The target is a TfoX/Sxy family protein from an unclassified Caulobacter, and the sequence used here may be one domain of it. The binder is a nanobody. Everything below, rankings and contacts alike, comes from structure prediction and not from the bench, so whether any of these designs really binds is unknown.

Target sequence: MSVSDAFGERARDLLAVAPDLRFRKMFGEIGAYSGDLFFALVADEAVWLKTDDVNEADFVEAGVPLFVYGEKDGKPMSLRYRRLPDAAWDDEDEARRWIGLGLDAARRAKAGKAGKGKKKPVKVDLGPGPWDG

Starting nanobody sequence: QVQLVESGGGLVQAGGSLRLSCAASGFTSEILSEYWYRQAPGKEREWVAAIDSLILKTEYADSVKGRFTISRDNAKNTVYLQMNSLKPEDTAVYYCYVMAARDYWGQGTQVTVSA

Residues are numbered sequentially along each chain, not by an antibody scheme.

The site on the target is mostly strand and loop. Its greasy surface includes Met26, Phe27, Phe38, Tyr69 and Leu79, and charge surrounds it: Arg22, Arg24 and Lys50 are positive, Glu29 and Asp36 negative. In the starting model, binder Leu32 (CDR1) sits against Arg24, Met26, Tyr33 and Phe38, while Leu54 and Ile55 (CDR2) cover Met26, Phe38, Leu79 and Tyr69. In CDR3, the backbones of Ala100 and Ala101 hydrogen-bond to the target strand at Arg22 and Arg24, and Asp103 forms a salt bridge with Arg24.

## Variant 1: D52S

Asp52 lies in CDR2. It packs against target Phe27, with its negative charge close to that of target Glu29. The substitution keeps a small polar side chain but removes the charge.

The variant ranks better than the start and becomes the current lead. Ser52 still packs on Phe27, in a somewhat shifted pose. Relief of the repulsion from Glu29 is the likely reason.

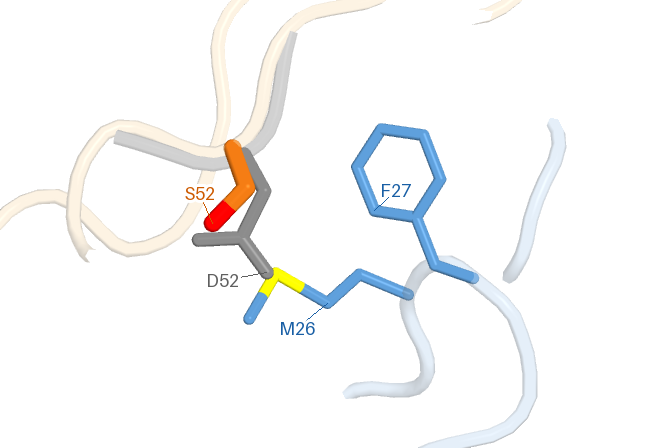
D52S with target Met26 and Phe27, the old binder laid onto the new pose; old side chain gray, new one orange, target residues blue. In every panel, a dashed line is a polar contact in that particular model; the text goes by what most predictions agree on, which may be fewer bonds.

## Variant 2: S29L and I55T

Two substitutions arrive together. Ser29 (CDR1) touches target Asp36, and Ile55 (CDR2) packs against Tyr69 and Leu79.

By the model, this variant is much less likely to bind, and Ser29 and Ile55 stay. No trustworthy placement emerges, so there are no new contacts to read. Thr55 is smaller and more polar than isoleucine, which may suit the greasy Tyr69 and Leu79 poorly, but the pair cannot be separated.

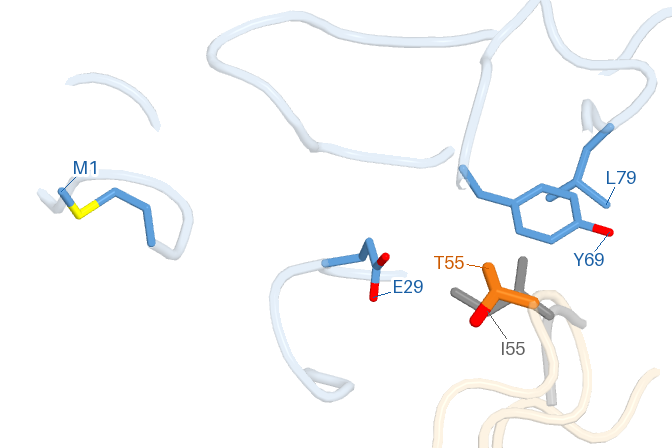
I55T with target Met1, Glu29, Tyr69 and Leu79.

## Variant 3: E30W and I55W

Glu30 (CDR1) hydrogen-bonds through its backbone to target Tyr33, packs on Phe38 and forms a salt bridge with Lys50. Ile55 is again on Tyr69 and Leu79. Both become tryptophan.

The pair ranks far lower than the current lead, which is unchanged. The model again finds no dependable pose. Trp30 cannot form the salt bridge to Lys50, a plausible part of the loss, though the bulk added at 55 could matter as much.

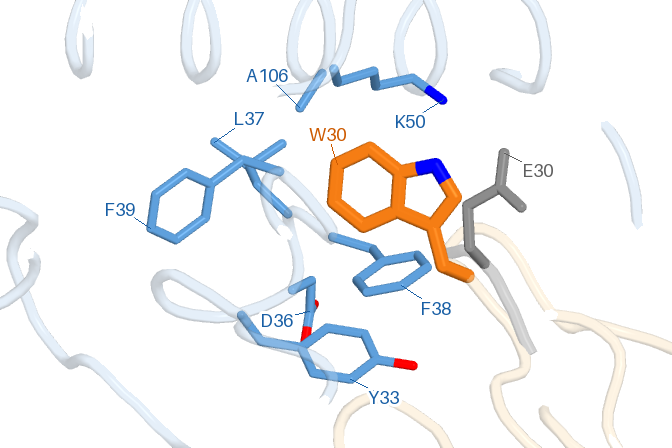
E30W laid onto the earlier design's pose, with target Tyr33, Asp36, Leu37, Phe38, Phe39, Lys50 and Ala106.

## Variant 4: Y35P and A101V

Tyr35 (CDR1) packs on target Pro130 and Trp131. Ala101 (CDR3) hydrogen-bonds through its backbone to Arg22 and Arg24, and packs on Tyr33 and Asp36.

Together these substitutions are predicted to destabilize the complex severely, and neither is kept. Pro35 has no lasting contact with the target. Val101 keeps the backbone bond to Arg24 but not the one to Arg22, and the contacts from Ser29 to Asp36 and from Met99 to Arg24 disappear. The extra bulk of valine may disturb the strand pairing, but proline is also a drastic change, and the blame cannot be divided.

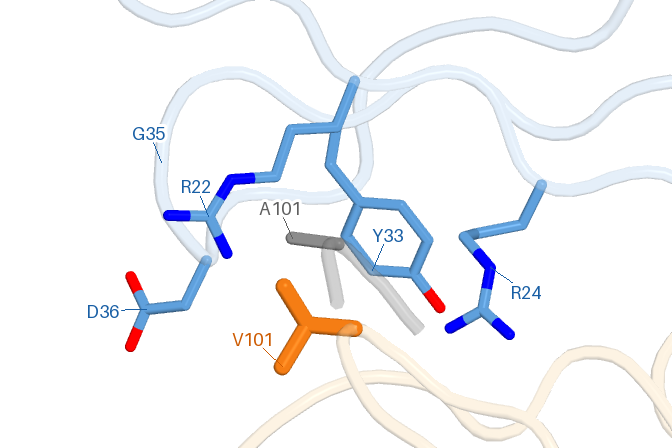
A101V with target Arg22, Arg24, Tyr33, Gly35 and Asp36.

## Variant 5: L32E

Leu32, in CDR1, packs on target Arg24, Met26 and Phe38. The substitution puts a negative charge there.

It ranks far worse, and Leu32 stays. No reliable pose is found. This is a single substitution, so the loss belongs to it: a charged side chain probably pays too much to sit against Met26 and Phe38, even with Arg24 nearby.

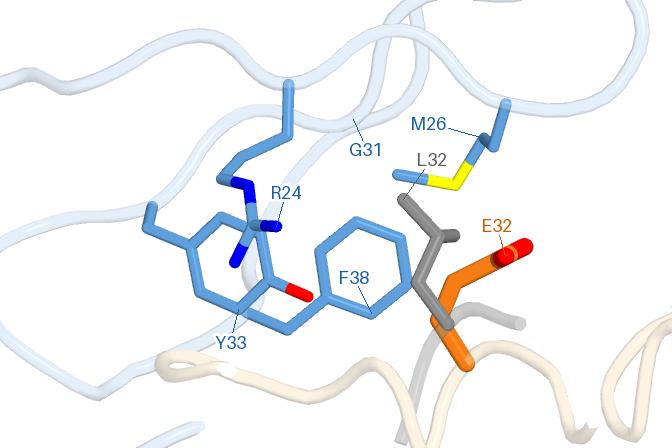
L32E with target Arg24, Met26, Gly31, Tyr33 and Phe38.

## Variant 6: A101G

Ala101 comes up alone this time, with its backbone bonds to Arg22 and Arg24 and its packing on Tyr33 and Asp36. Glycine removes the methyl group.

The variant ranks worse, so the current lead keeps alanine. Gly101 holds the backbone bond to Arg22 but loses the one to Arg24, along with the packing. Losing the small side chain, and the restraint it puts on the loop, may explain this.

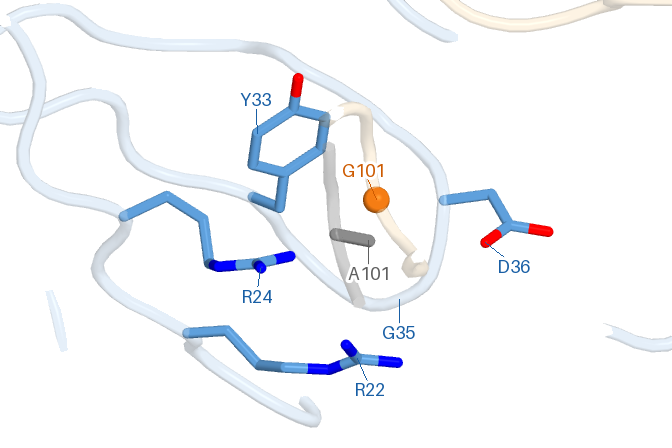
A101G with target Arg22, Arg24, Tyr33, Gly35 and Asp36.

## Variant 7: L32M and D103L

Leu32 still covers Arg24, Met26 and Phe38. Asp103, in CDR3, forms a salt bridge with Arg24. The first substitution swaps one greasy side chain for another; the second removes a charge.

Binding is predicted to be much less likely, and both original residues remain. The pose is not dependable. Loss of the Asp103 salt bridge is a reasonable suspect, but Met32 was not tested alone.

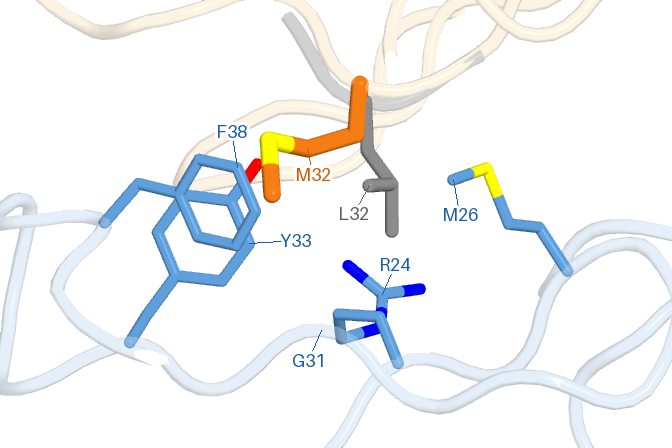
L32M laid onto the earlier design's pose, with target Arg24, Met26, Gly31, Tyr33 and Phe38.

## Variant 8: E59D

Glu59, in CDR2, packs on target Phe27. Aspartate keeps the charge on a shorter side chain.

The ranking is about the same, and the current lead stands with Glu59. Asp59 still packs on Phe27 after a small shift in pose, which fits so mild a change.

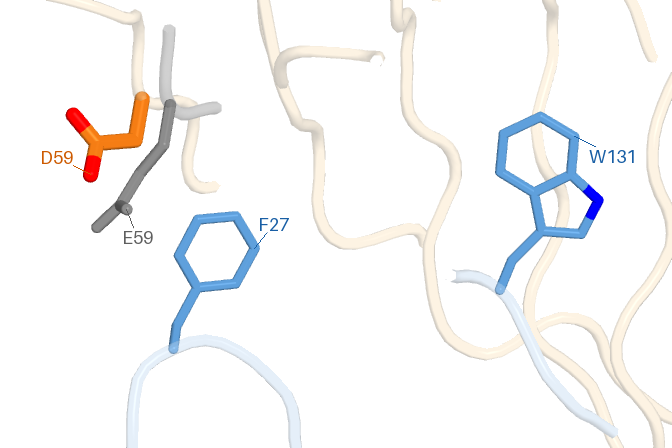
E59D with target Phe27 and Trp131.

## Variant 9: A100Y and A101V

Ala100 (CDR3) hydrogen-bonds through its backbone to target Arg24. Ala101 makes the backbone bonds and packing already described.

The pair ranks lower than the current lead and is dropped. Tyr100 keeps its backbone bond and adds packing on Tyr33, and Thr28 gains Lys110. Against that, position 101 loses its bond to Arg22, and Ser29 leaves Asp36. More contact does not mean a better ranking here; the lost backbone bond may outweigh the gains.

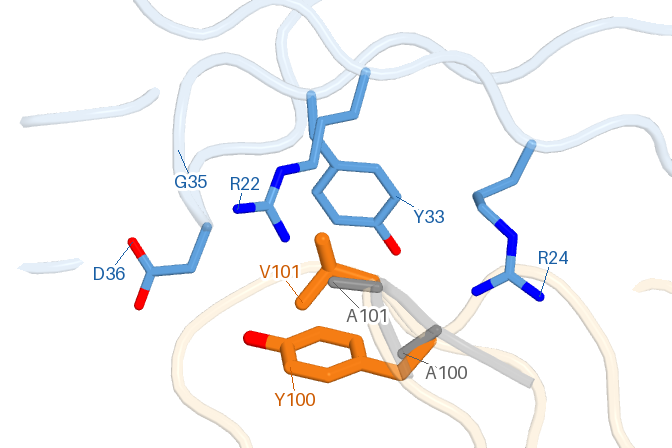
A100Y and A101V with target Arg22, Arg24, Tyr33, Gly35 and Asp36, the old binder laid onto the new pose.

## Variant 10: L32F

Leu32, on Arg24, Met26 and Phe38, is replaced by a larger, aromatic side chain.

This variant is predicted to stabilize the complex and becomes the current lead. Phe32 keeps the old contacts and reaches Lys25, Ile30, Gly31 and Tyr33, with a backbone hydrogen bond to Tyr33. Glu30 gains a salt bridge with Lys113, while Ala50 leaves Phe27. The broad greasy ring probably covers this patch more fully than leucine.

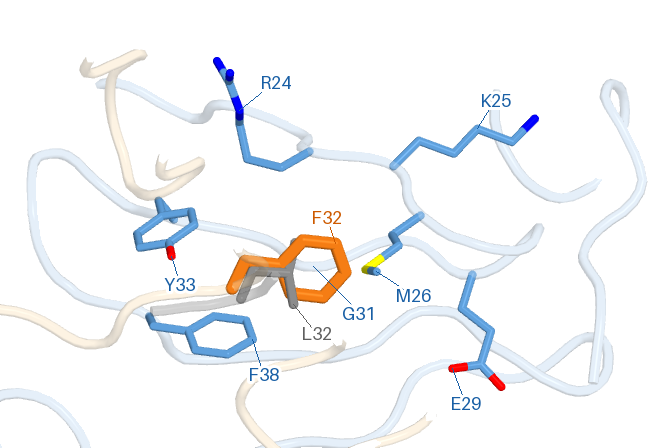
L32F with target Arg24, Lys25, Met26, Glu29, Gly31, Tyr33 and Phe38.

## Variant 11: S33G

Ser33, next to the new Phe32 in CDR1, packs on target Met26. Glycine takes its side chain away.

The variant ranks better, and Gly33 is carried forward. Its own contact with Met26 nearly vanishes, but Ala50 returns to Phe27, Met99 reaches Met26, and the backbone of Arg102 hydrogen-bonds to Arg24. Less bulk at 33 may let these neighbors settle closer.

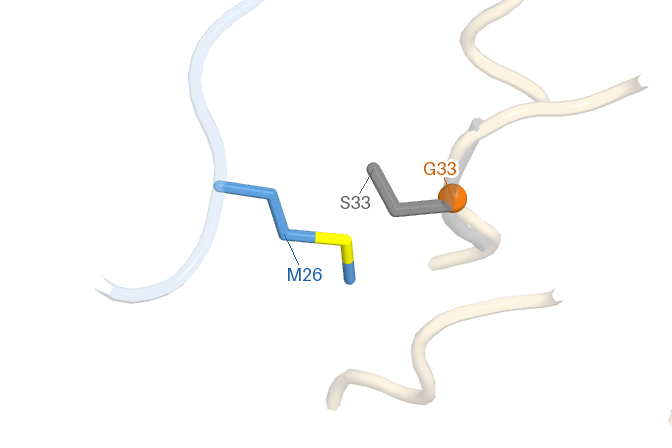
S33G with target Met26.

## Variant 12: I51Y

Ile51, in CDR2, only grazes target Met26 and Phe27. Tyrosine is much larger and carries a polar hydroxyl.

It ranks worse, so Ile51 stays. Tyr51 packs on Leu126, and Ile55 moves from Tyr69 to Phe27, Glu29 and Leu41. Leu54 loses Leu79, and Tyr97 loses a hydrogen bond to Arg24. The added size probably pushes CDR2 out of its earlier arrangement.

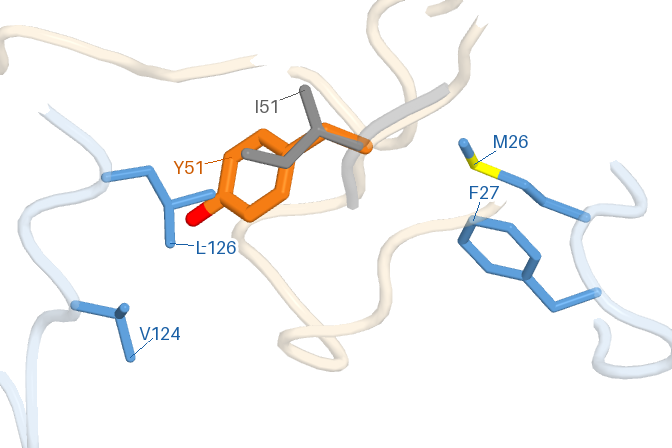
I51Y with target Met26, Phe27, Val124 and Leu126, the old binder laid onto the new pose.

## Variant 13: S52M and A101G

Ser52 packs on target Met26 and Phe27. Ala101 now hydrogen-bonds through its backbone to Arg24 and packs on Tyr33. Both change at once.

The pair ranks higher, and both substitutions enter the current lead. Met52 keeps its two contacts and adds Glu29, while Gly101 bonds through its backbone to Arg22 in place of Arg24. Ser29 exchanges Asp36 for Leu37 and a side-chain hydrogen bond to the backbone of Phe38, and Phe32 gains Leu41. Methionine's longer greasy side chain plausibly helps beside Met26 and Phe27, but glycine's share is unknown; alone, in an earlier lead, it ranked worse.

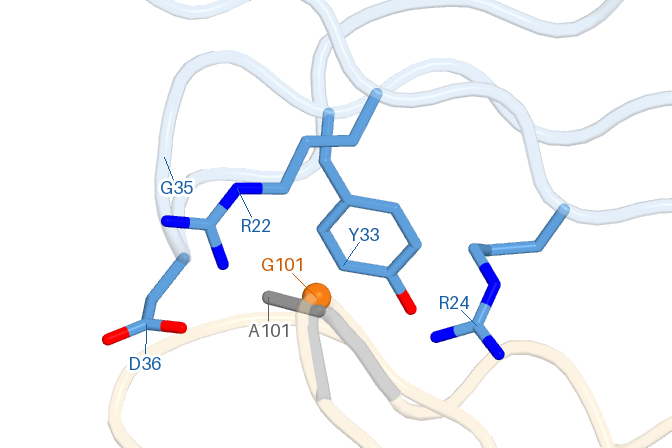
A101G with target Arg22, Arg24, Tyr33, Gly35 and Asp36.

## Variant 14: Y35E

Tyr35 now packs on target Met26. Glutamate replaces the aromatic ring with a charge.

The model sees no real difference, and Tyr35 stays. Glu35 still packs on Met26, though the pose shifts and Phe32 loses Leu41. The contacts do not show why so large a chemical change costs so little.

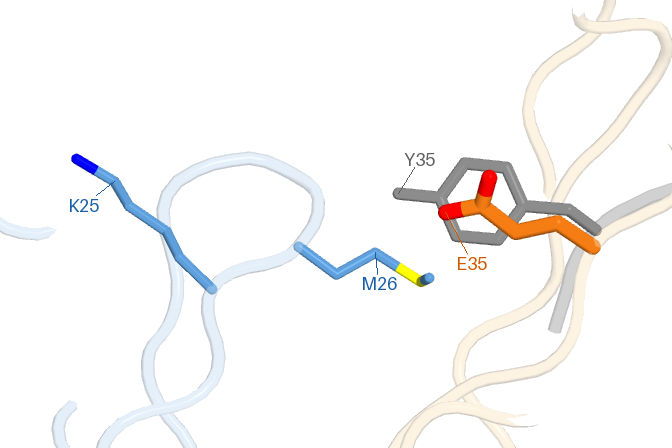
Y35E with target Lys25 and Met26.

## Variant 15: T58G

Thr58, in CDR2, scarcely meets target Phe27. Glycine removes its side chain.

The ranking holds level, and Thr58 is retained. Gly58 has no lasting contact with the target, and Ser29 loses Leu37. A side chain that contributes so little is probably little missed.

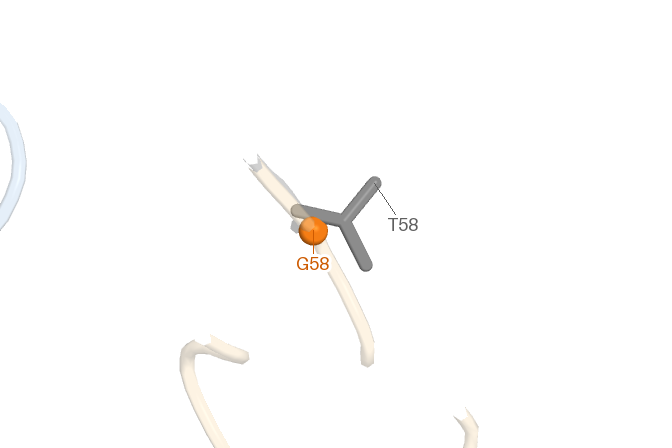
T58G, with no target residue close enough to be drawn.

## The final lead

The best design is the lead from the S52M and A101G variant. It differs from the start by L32F, S33G, D52M (by way of serine) and A101G, and it ranks far better than the start, with a confidently predicted interface.

Final nanobody sequence: QVQLVESGGGLVQAGGSLRLSCAASGFTSEIFGEYWYRQAPGKEREWVAAIMSLILKTEYADSVKGRFTISRDNAKNTVYLQMNSLKPEDTAVYYCYVMAGRDYWGQGTQVTVSA

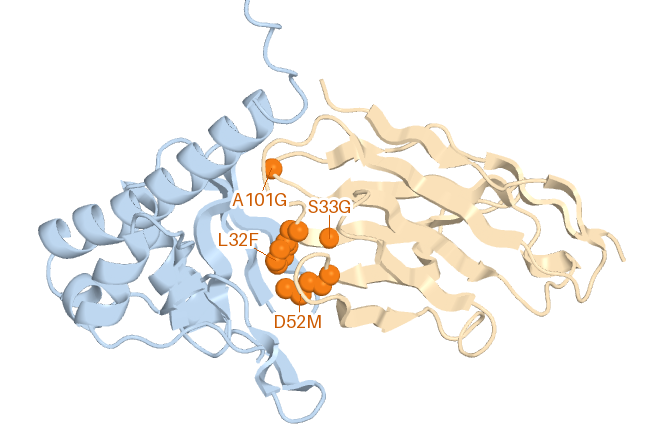
The whole final complex, target pale blue and binder pale orange, with the side chains that differ from the start as orange spheres.

## What this target wants from a binder

The predictions favor a large, greasy side chain at position 32, facing Met26 and Phe38: phenylalanine ranks above leucine, and glutamate fails badly. At position 52, near Phe27 and Glu29, they favor losing the negative charge. Methionine does well there, though only tested alongside A101G. Glycine suits position 33, and isoleucine is preferred to tyrosine at 51.

CDR3 runs along Arg22 and Arg24, mainly through backbone hydrogen bonds. Position 101 seems to want a small residue: both pairs containing valine rank worse, and glycine's value appears to depend on its surroundings. Asp103 keeps its salt bridge with Arg24 from start to finish and is sensibly left alone, although its replacement was only tried with L32M.

Ser29, Glu30 and Ile55 are also prudent to keep, since changes there accompany severe losses, but always in pairs. Positions 35, 58 and 59 tolerate the single substitutions tried, so they offer little to gain so far. What to avoid, on this evidence, is charge against the Met26 and Phe38 patch, negative charge beside Glu29, and added bulk at 51.